# Mutations at the interface of a minibinder with 7,8-dihydroneopterin aldolase

The surface covered by the binder on bacterial 7,8-dihydroneopterin aldolase comprised a short helix, strands bearing aromatic and charged side chains, and neighbouring loops, one rich in proline. The 86-residue minibinder lay across this patch with two helices.

Target sequence: MDQLFIEGIEFYGYHGVPDAEQQIGHRYRVDVVLELDMARAGRTDQLEDTVNYGEVARLILQLGTEQPVRLMETLAERFCTAILERFPMVQRVRVRIAKRLPPTGIIVEQAGVEISRERRSRD

Starting binder sequence: SGKRAAEYTPAEREATKQWRIEALAYTLEMIAYYKKALAEAKSSYGKRRAATDLGWDRTKARWIRKYLKENYGLTDEDIEEKLRQL

A model of the two together, with the target as the first chain:
Amino acid sequence: MDQLFIEGIEFYGYHGVPDAEQQIGHRYRVDVVLELDMARAGRTDQLEDTVNYGEVARLILQLGTEQPVRLMETLAERFCTAILERFPMVQRVRVRIAKRLPPTGIIVEQAGVEISRERRSRD
Amino acid sequence: SGKRAAEYTPAEREATKQWRIEALAYTLEMIAYYKKALAEAKSSYGKRRAATDLGWDRTKARWIRKYLKENYGLTDEDIEEKLRQL
Repeated sequence: MDQLFIEGIEFYGYHGVPDAEQQIGHRYRVDVVLELDMARAGRTDQLEDTVNYGEVARLILQLGTEQPVRLMETLAERFCTAILERFPMVQRVRVRIAKRLPPTGIIVEQAGVEISRERRSRD
Repeated sequence: SGKRAAEYTPAEREATKQWRIEALAYTLEMIAYYKKALAEAKSSYGKRRAATDLGWDRTKARWIRKYLKENYGLTDEDIEEKLRQL
């Protein structure tokens, strides 16, 4: 299936555990891959025949900054659910979230999750 | 991890304090880097990129300092001394 991708969506967020992570905050990077059929948009050259990647990016920024969560898994699930609800053309969404870490104690550049969710067939 | 601060052993609390001092030092180095990048930027994109990065790291440094003061009772002088010792 054809893919629309958005890479390097950045925001400053206050997710995580322990409590210090939610007080201090971190930079987050989100990459999104949407699976949808692009054949019609390719023929018609009409915006309504595809998914507006700007709208997807704005939704990610809104969800990523409006309410802190403890787990990146929860945040990723929230992104996937919202995308599938808001964009009916999307059949599958894959989300990768990374938190950028300073080199402290343990040297780790980033840590994150990557999940994929599919539209339910009875929808 | 899902550990709250009240659940830390004394050793874990000390290690966490040390990690936040190191994070502050790194963040201050990045602030200096982004200040220079902003001053030297030639394009609108370069200026916007540097200004955004600078703002985020200034925010992070402010919150790390606040965290250290509130949770470990450090004064500003205590923090500066610990930064000098790195």

All structures and outcomes described here were computed, and none was measured.

## 1. Leucine in place of Arg20

With leucine in place of the binder's Arg20, the modelled complex seemed far more tightly bound. This first-helix arginine had formed a salt bridge with target Glu21 and rested on Ile24, which leucine only grazed. Meanwhile, binder Trp19 shifted from target Thr104 to Pro102, Pro103 and the Ile106 backbone, so the gain may have reflected a better overall fit. The mutation was carried forward.

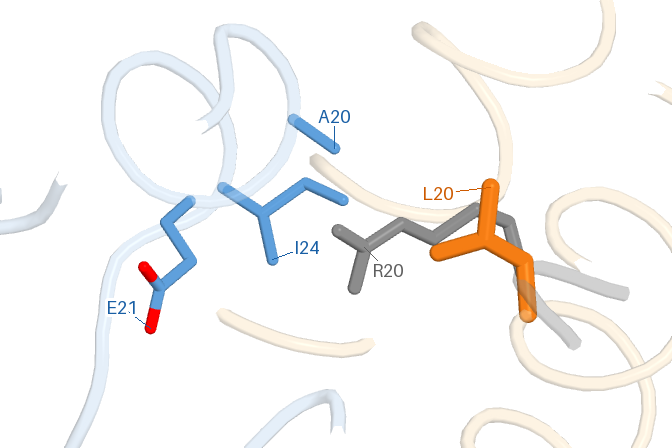
Leucine (orange) in place of Arg20 (gray), with target Ala20, Glu21 and Ile24 (blue). These views use one predicted model apiece and draw its polar contacts as dashes; the text counts only contacts that most of the models share.

## 2. Tyrosine in place of Trp56, glutamine in place of Lys60

Tyrosine at 56 and glutamine at 60, both in the second helix, gave a binder predicted to match the running best. Tyrosine preserved tryptophan's packing against target Glu10, Phe11, Tyr12 and Arg27. Glutamine lost target His26 and Leu101 but kept Tyr12 and a hydrogen bond to the Gly25 backbone. Neither mutation was retained.

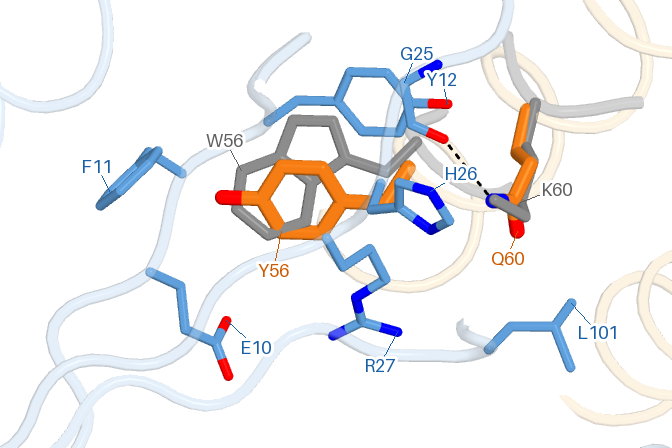
Binder Tyr56 and Gln60 in place of tryptophan and lysine, near target Tyr12, Gly25 and Arg27.

## 3. Tyrosine in place of Gly2, valine in place of Ile64

Given tyrosine at 2 and valine at 64, the complex was computed to hold together much as before. The tyrosine, in the binder's opening loop, settled against target Val17, while valine maintained isoleucine's hydrophobic contact with target Ile24. The running best stood.

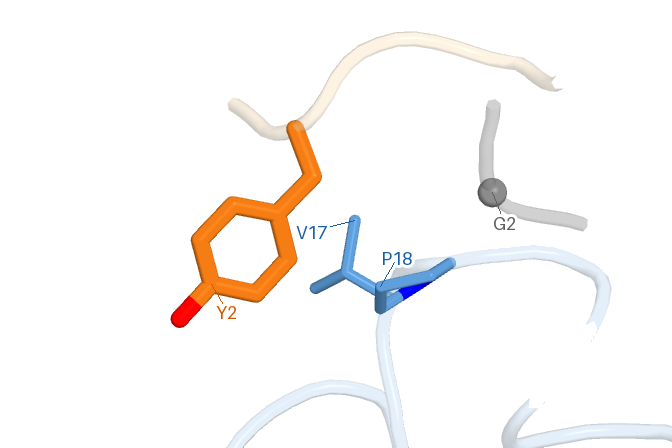
Tyrosine in place of Gly2 near target Val17 and Pro18, with the earlier binder superimposed on the new pose.

## 4. Aspartate in place of Trp56

According to the prediction, the Asp56 candidate bound far worse than the running best and was discarded. Aspartate touched target Tyr12 and paired with Arg27, but the packing on Glu10 and Phe11 vanished, as did binder Asp57's salt bridge to that arginine. A small carboxylate apparently could not replace a broad ring lying across the strands.

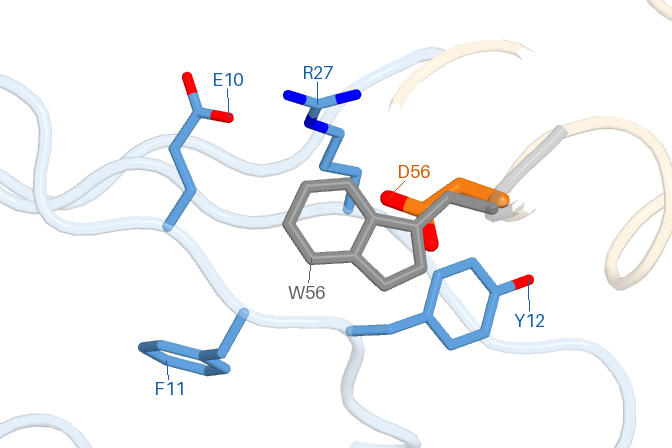
Aspartate in place of Trp56, with target Glu10, Phe11, Tyr12 and Arg27.

## 5. Asparagine in place of Gly2, serine in place of Arg4

Put simply, asparagine at 2 and serine at 4 left the binder's predicted grip about the same. Both loop positions only skimmed the target around Asp19, before and after mutation, and presumably had little to gain or lose. Neither change was kept.

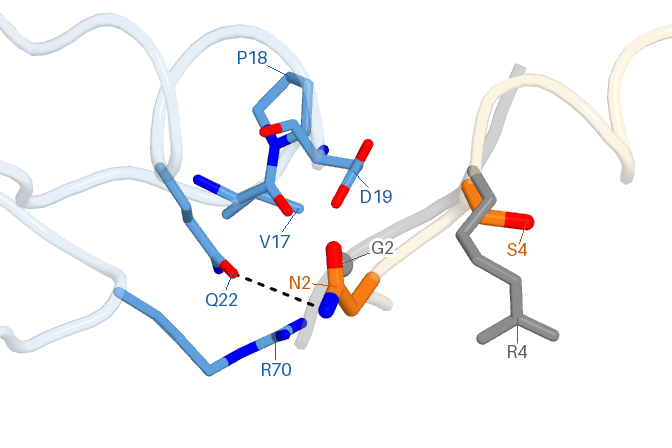
Binder Asn2 and Ser4 in place of glycine and arginine, near target Val17, Asp19 and Arg70.

## 6. Glutamate in place of Thr16

When the Glu16 candidate was set against the running best, its predicted binding was superior, and it was adopted. Threonine, in the first helix, had made no lasting contact, and glutamate merely brushed target Ala20. The benefit may have been indirect: binder Trp63 gained packing against target Tyr14, and binder Tyr67 a hydrogen bond to target Asp19.

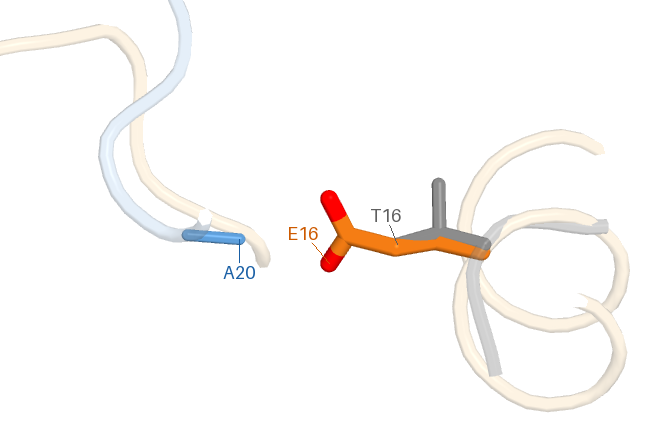
Glutamate in place of Thr16, beside target Ala20.

## 7. Serine in place of Asp53, arginine in place of Trp63

With serine at 53 and arginine at 63, both in the second helix, the modelled complex seemed more tightly bound. Serine exchanged a salt bridge to target Arg27 for a hydrogen bond and removed a negative charge near Glu10. Arginine preserved the contacts with target Tyr14 and Ile24 and added a hydrogen bond to the Gln23 backbone. This comparison could not separate the mutations, and both were carried forward.

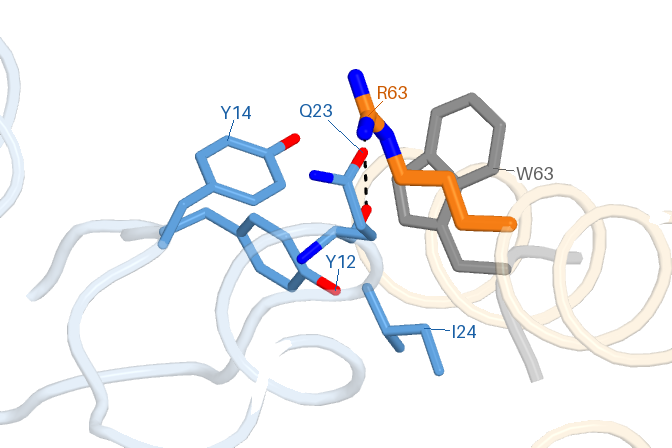
Arginine in place of Trp63, with target Tyr12, Tyr14, Gln23 and Ile24.

## 8. Arginine in place of Lys60, asparagine in place of Arg63

Arginine at 60 and asparagine at 63 gave a binder expected to be on par with the running best. Arginine left target Tyr12 but reached Pro102 and the Gly25 backbone. Asparagine gave up packing on target Tyr14, yet hydrogen-bonded to it and to the backbone of Gln23 and Ile24. The pair was set aside.

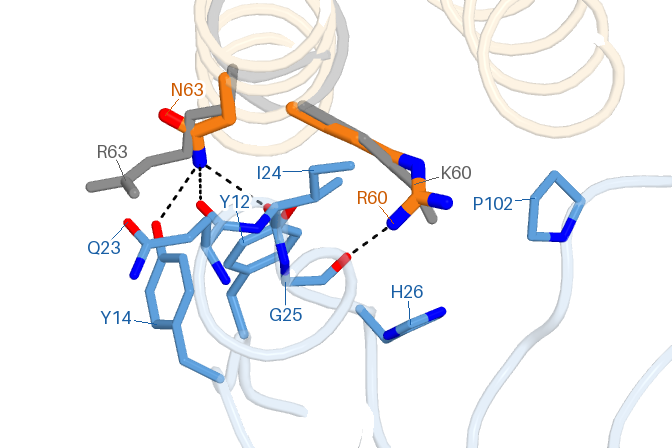
Binder Arg60 and Asn63 in place of lysine and arginine, near target Tyr14, Ile24, Gly25 and Pro102.

## 9. Methionine in place of Lys3, valine in place of Tyr34

After mutation to methionine at 3 and valine at 34, the computed complex remained about as stable. Methionine kept the loop's backbone hydrogen bonds to target Val17 and Asp19. Target Arg27 lost its hydrogen bonds with binder positions 34 and 53, which suggested that these were dispensable. Neither mutation was kept.

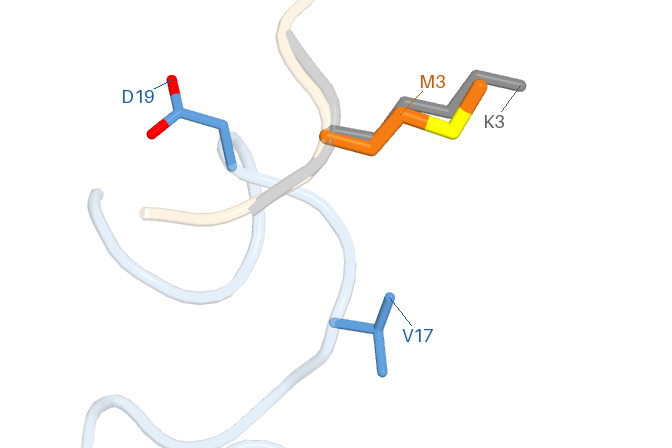
Methionine in place of Lys3, with target Val17 and Asp19.

## 10. Aspartate in place of Ser53

According to the prediction, the candidate restoring Asp53 bound much like the running best. The salt bridge to target Arg27 returned together with the like charge near Glu10, and these may have cancelled. Serine stayed, although the result pointed to binder Arg63 as the likelier source of the gain in candidate 7.

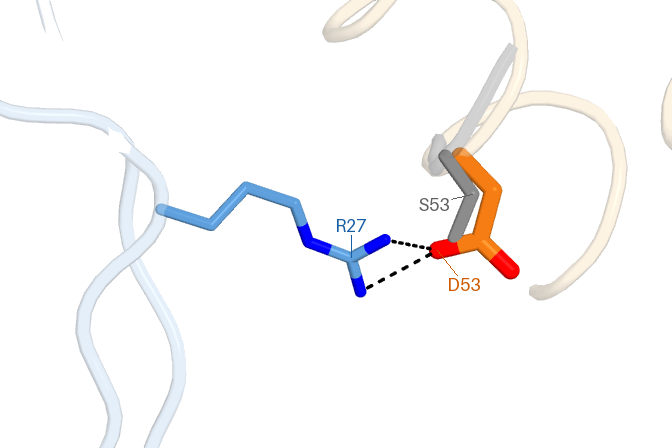
Aspartate in place of Ser53, beside target Arg27.

## 11. Isoleucine in place of Tyr26

Isoleucine at 26 made the modelled binder stick less tightly. From the first helix, tyrosine had covered target Pro102 and Pro103, whereas isoleucine reached only Pro103. Aromatic rings stack well against proline, and the shorter, branched side chain probably fitted less well. Tyrosine was retained.

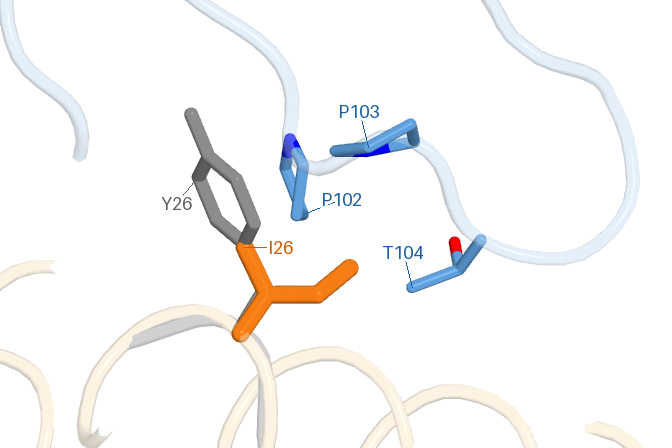
Isoleucine in place of Tyr26, with target Pro102, Pro103 and Thr104.

## 12. Arginine in place of Lys3

Compared with the running best, the Arg3 candidate was essentially indistinguishable in predicted binding and was not adopted. Like lysine and methionine, arginine held target Val17 and Asp19 through backbone atoms, which probably explained why the side chain mattered so little.

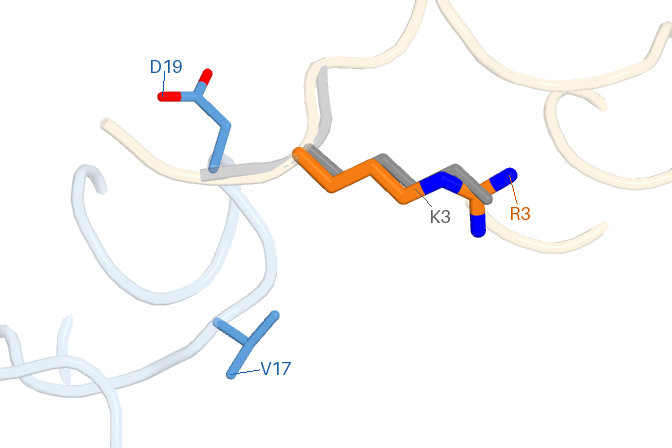
Arginine in place of Lys3, with target Val17 and Asp19.

## 13. Glutamate in place of Trp19, asparagine in place of Arg63

With glutamate at 19 and asparagine at 63, the modelled complex seemed more tightly bound. Glutamate largely surrendered tryptophan's contact with target Thr104. Asparagine's compact amide kept the hydrogen bond to target Tyr14 and engaged the backbone of Ile24 instead of Gln23, while binder Leu20 closed onto that isoleucine. Asparagine had brought no gain alongside Arg60, and neither mutation was tested alone, so the credit remained unresolved. Both were carried forward.

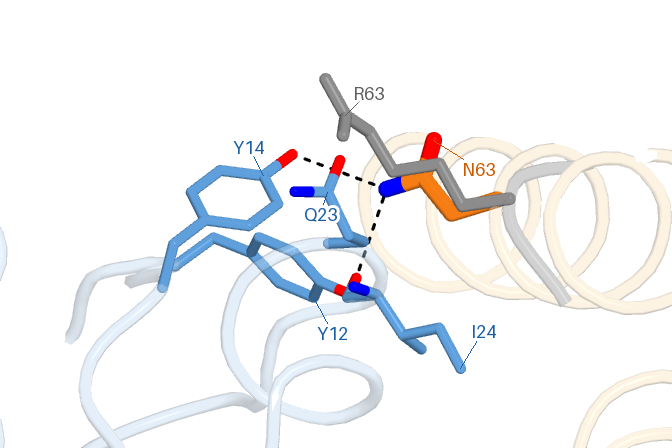
Asparagine in place of Arg63, with target Tyr12, Tyr14, Gln23 and Ile24.

## 14. Lysine in place of Gly2, arginine in place of Lys60

Lysine at 2 and arginine at 60 gave a binder predicted to be level with the running best. The loop lysine found no stable partner. Arginine kept target Tyr12 and Ile24, added Pro102, and hydrogen-bonded to the Gly25 backbone instead of His26, apparently an even exchange. The running best was unchanged.

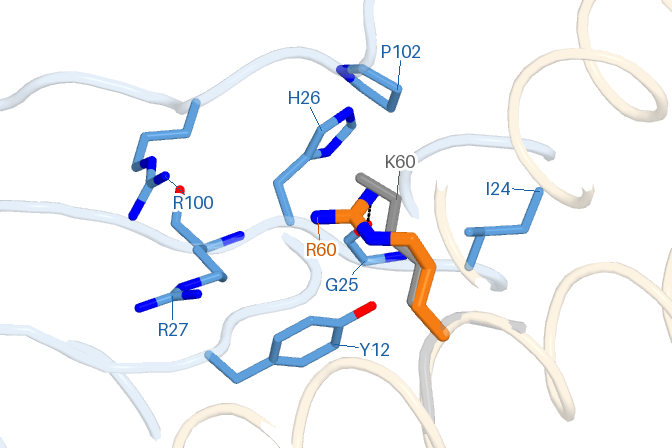
Arginine in place of Lys60, near target Tyr12, Ile24, Gly25, His26 and Pro102.

## 15. Tryptophan in place of Tyr8, methionine in place of Tyr67

Owing to tryptophan at 8 and methionine at 67, the computed complex weakened greatly. Loop position 8 lost only a glancing contact with target Pro18. Methionine, in the second helix, still met target Ala20 and Ile24 but lost Gln23 and Asp19, including the hydrogen bond to the latter. Hydrogen bonds from binder Glu22 and Lys60 also disappeared. Removing Tyr67 seemed the likelier cause, though it was not isolated, and both mutations were rejected.

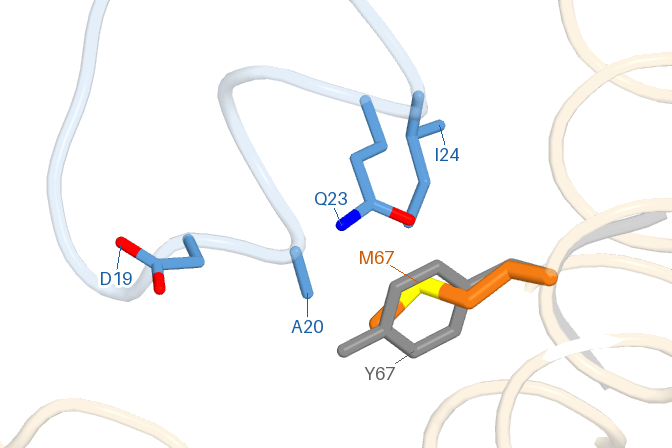
Methionine in place of Tyr67, with target Asp19, Ala20, Gln23 and Ile24.

## 16. Threonine in place of Glu19, valine in place of Lys60

According to the prediction, the candidate with Thr19 and Val60 bound far worse than the running best. Threonine gained packing against target Thr104, while valine kept Tyr12 but lost Ile24 and the hydrogen bond to His26. Since glutamine and arginine had been tolerated at 60, valine was plausibly too short and nonpolar, although a cost from threonine could not be excluded. Neither was kept.

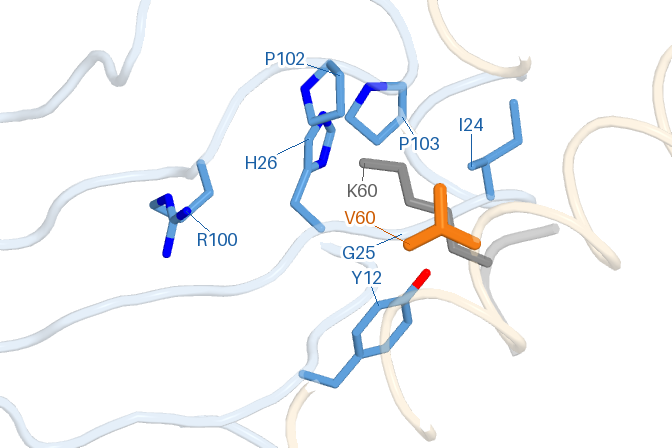
Valine in place of Lys60, near target Tyr12, Ile24, Gly25 and His26.

## The resulting design and the preferences of the target

Candidate 13 was the best overall, with a confidently modelled interface and far better predicted binding than the start. It differed from the start by Glu16, Glu19, Leu20, Ser53 and Asn63.

Final binder sequence: SGKRAAEYTPAEREAEKQELIEALAYTLEMIAYYKKALAEAKSSYGKRRAATSLGWDRTKARNIRKYLKENYGLTDEDIEEKLRQL

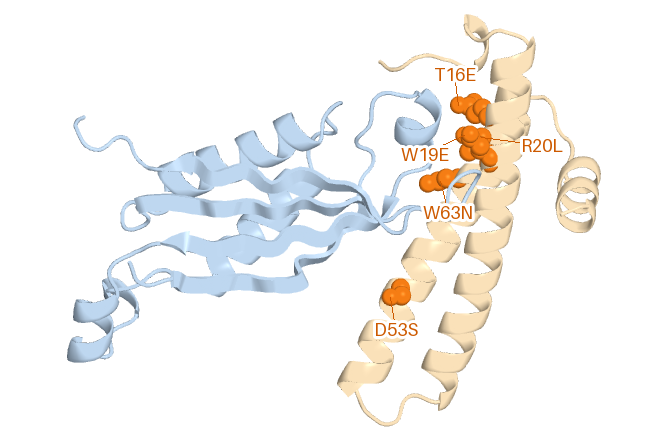
The final complex, with the target pale blue, the binder pale orange and side chains differing from the start as orange spheres.

The predictions favoured aromatic side chains at three binder positions: tryptophan or tyrosine at 56 over the target's strands, tyrosine at 26 against its prolines and, less certainly, tyrosine at 67 beside its Asp19. Binder Leu20 and Ile64 supplied hydrophobic packing around target Ile24. Position 60 appeared to need a long polar side chain, and position 63 suited one able to hydrogen-bond to both target Tyr14 and the nearby backbone. Glutamate was preferred to threonine at 16, despite scant direct contact.

The models argued against arginine at binder position 20, aspartate at 56 and isoleucine at 26, and, from paired mutations only, against valine at 60 and methionine at 67. Changing side chains at positions 2 to 4, or adding a salt bridge to target Arg27, offered no predicted advantage.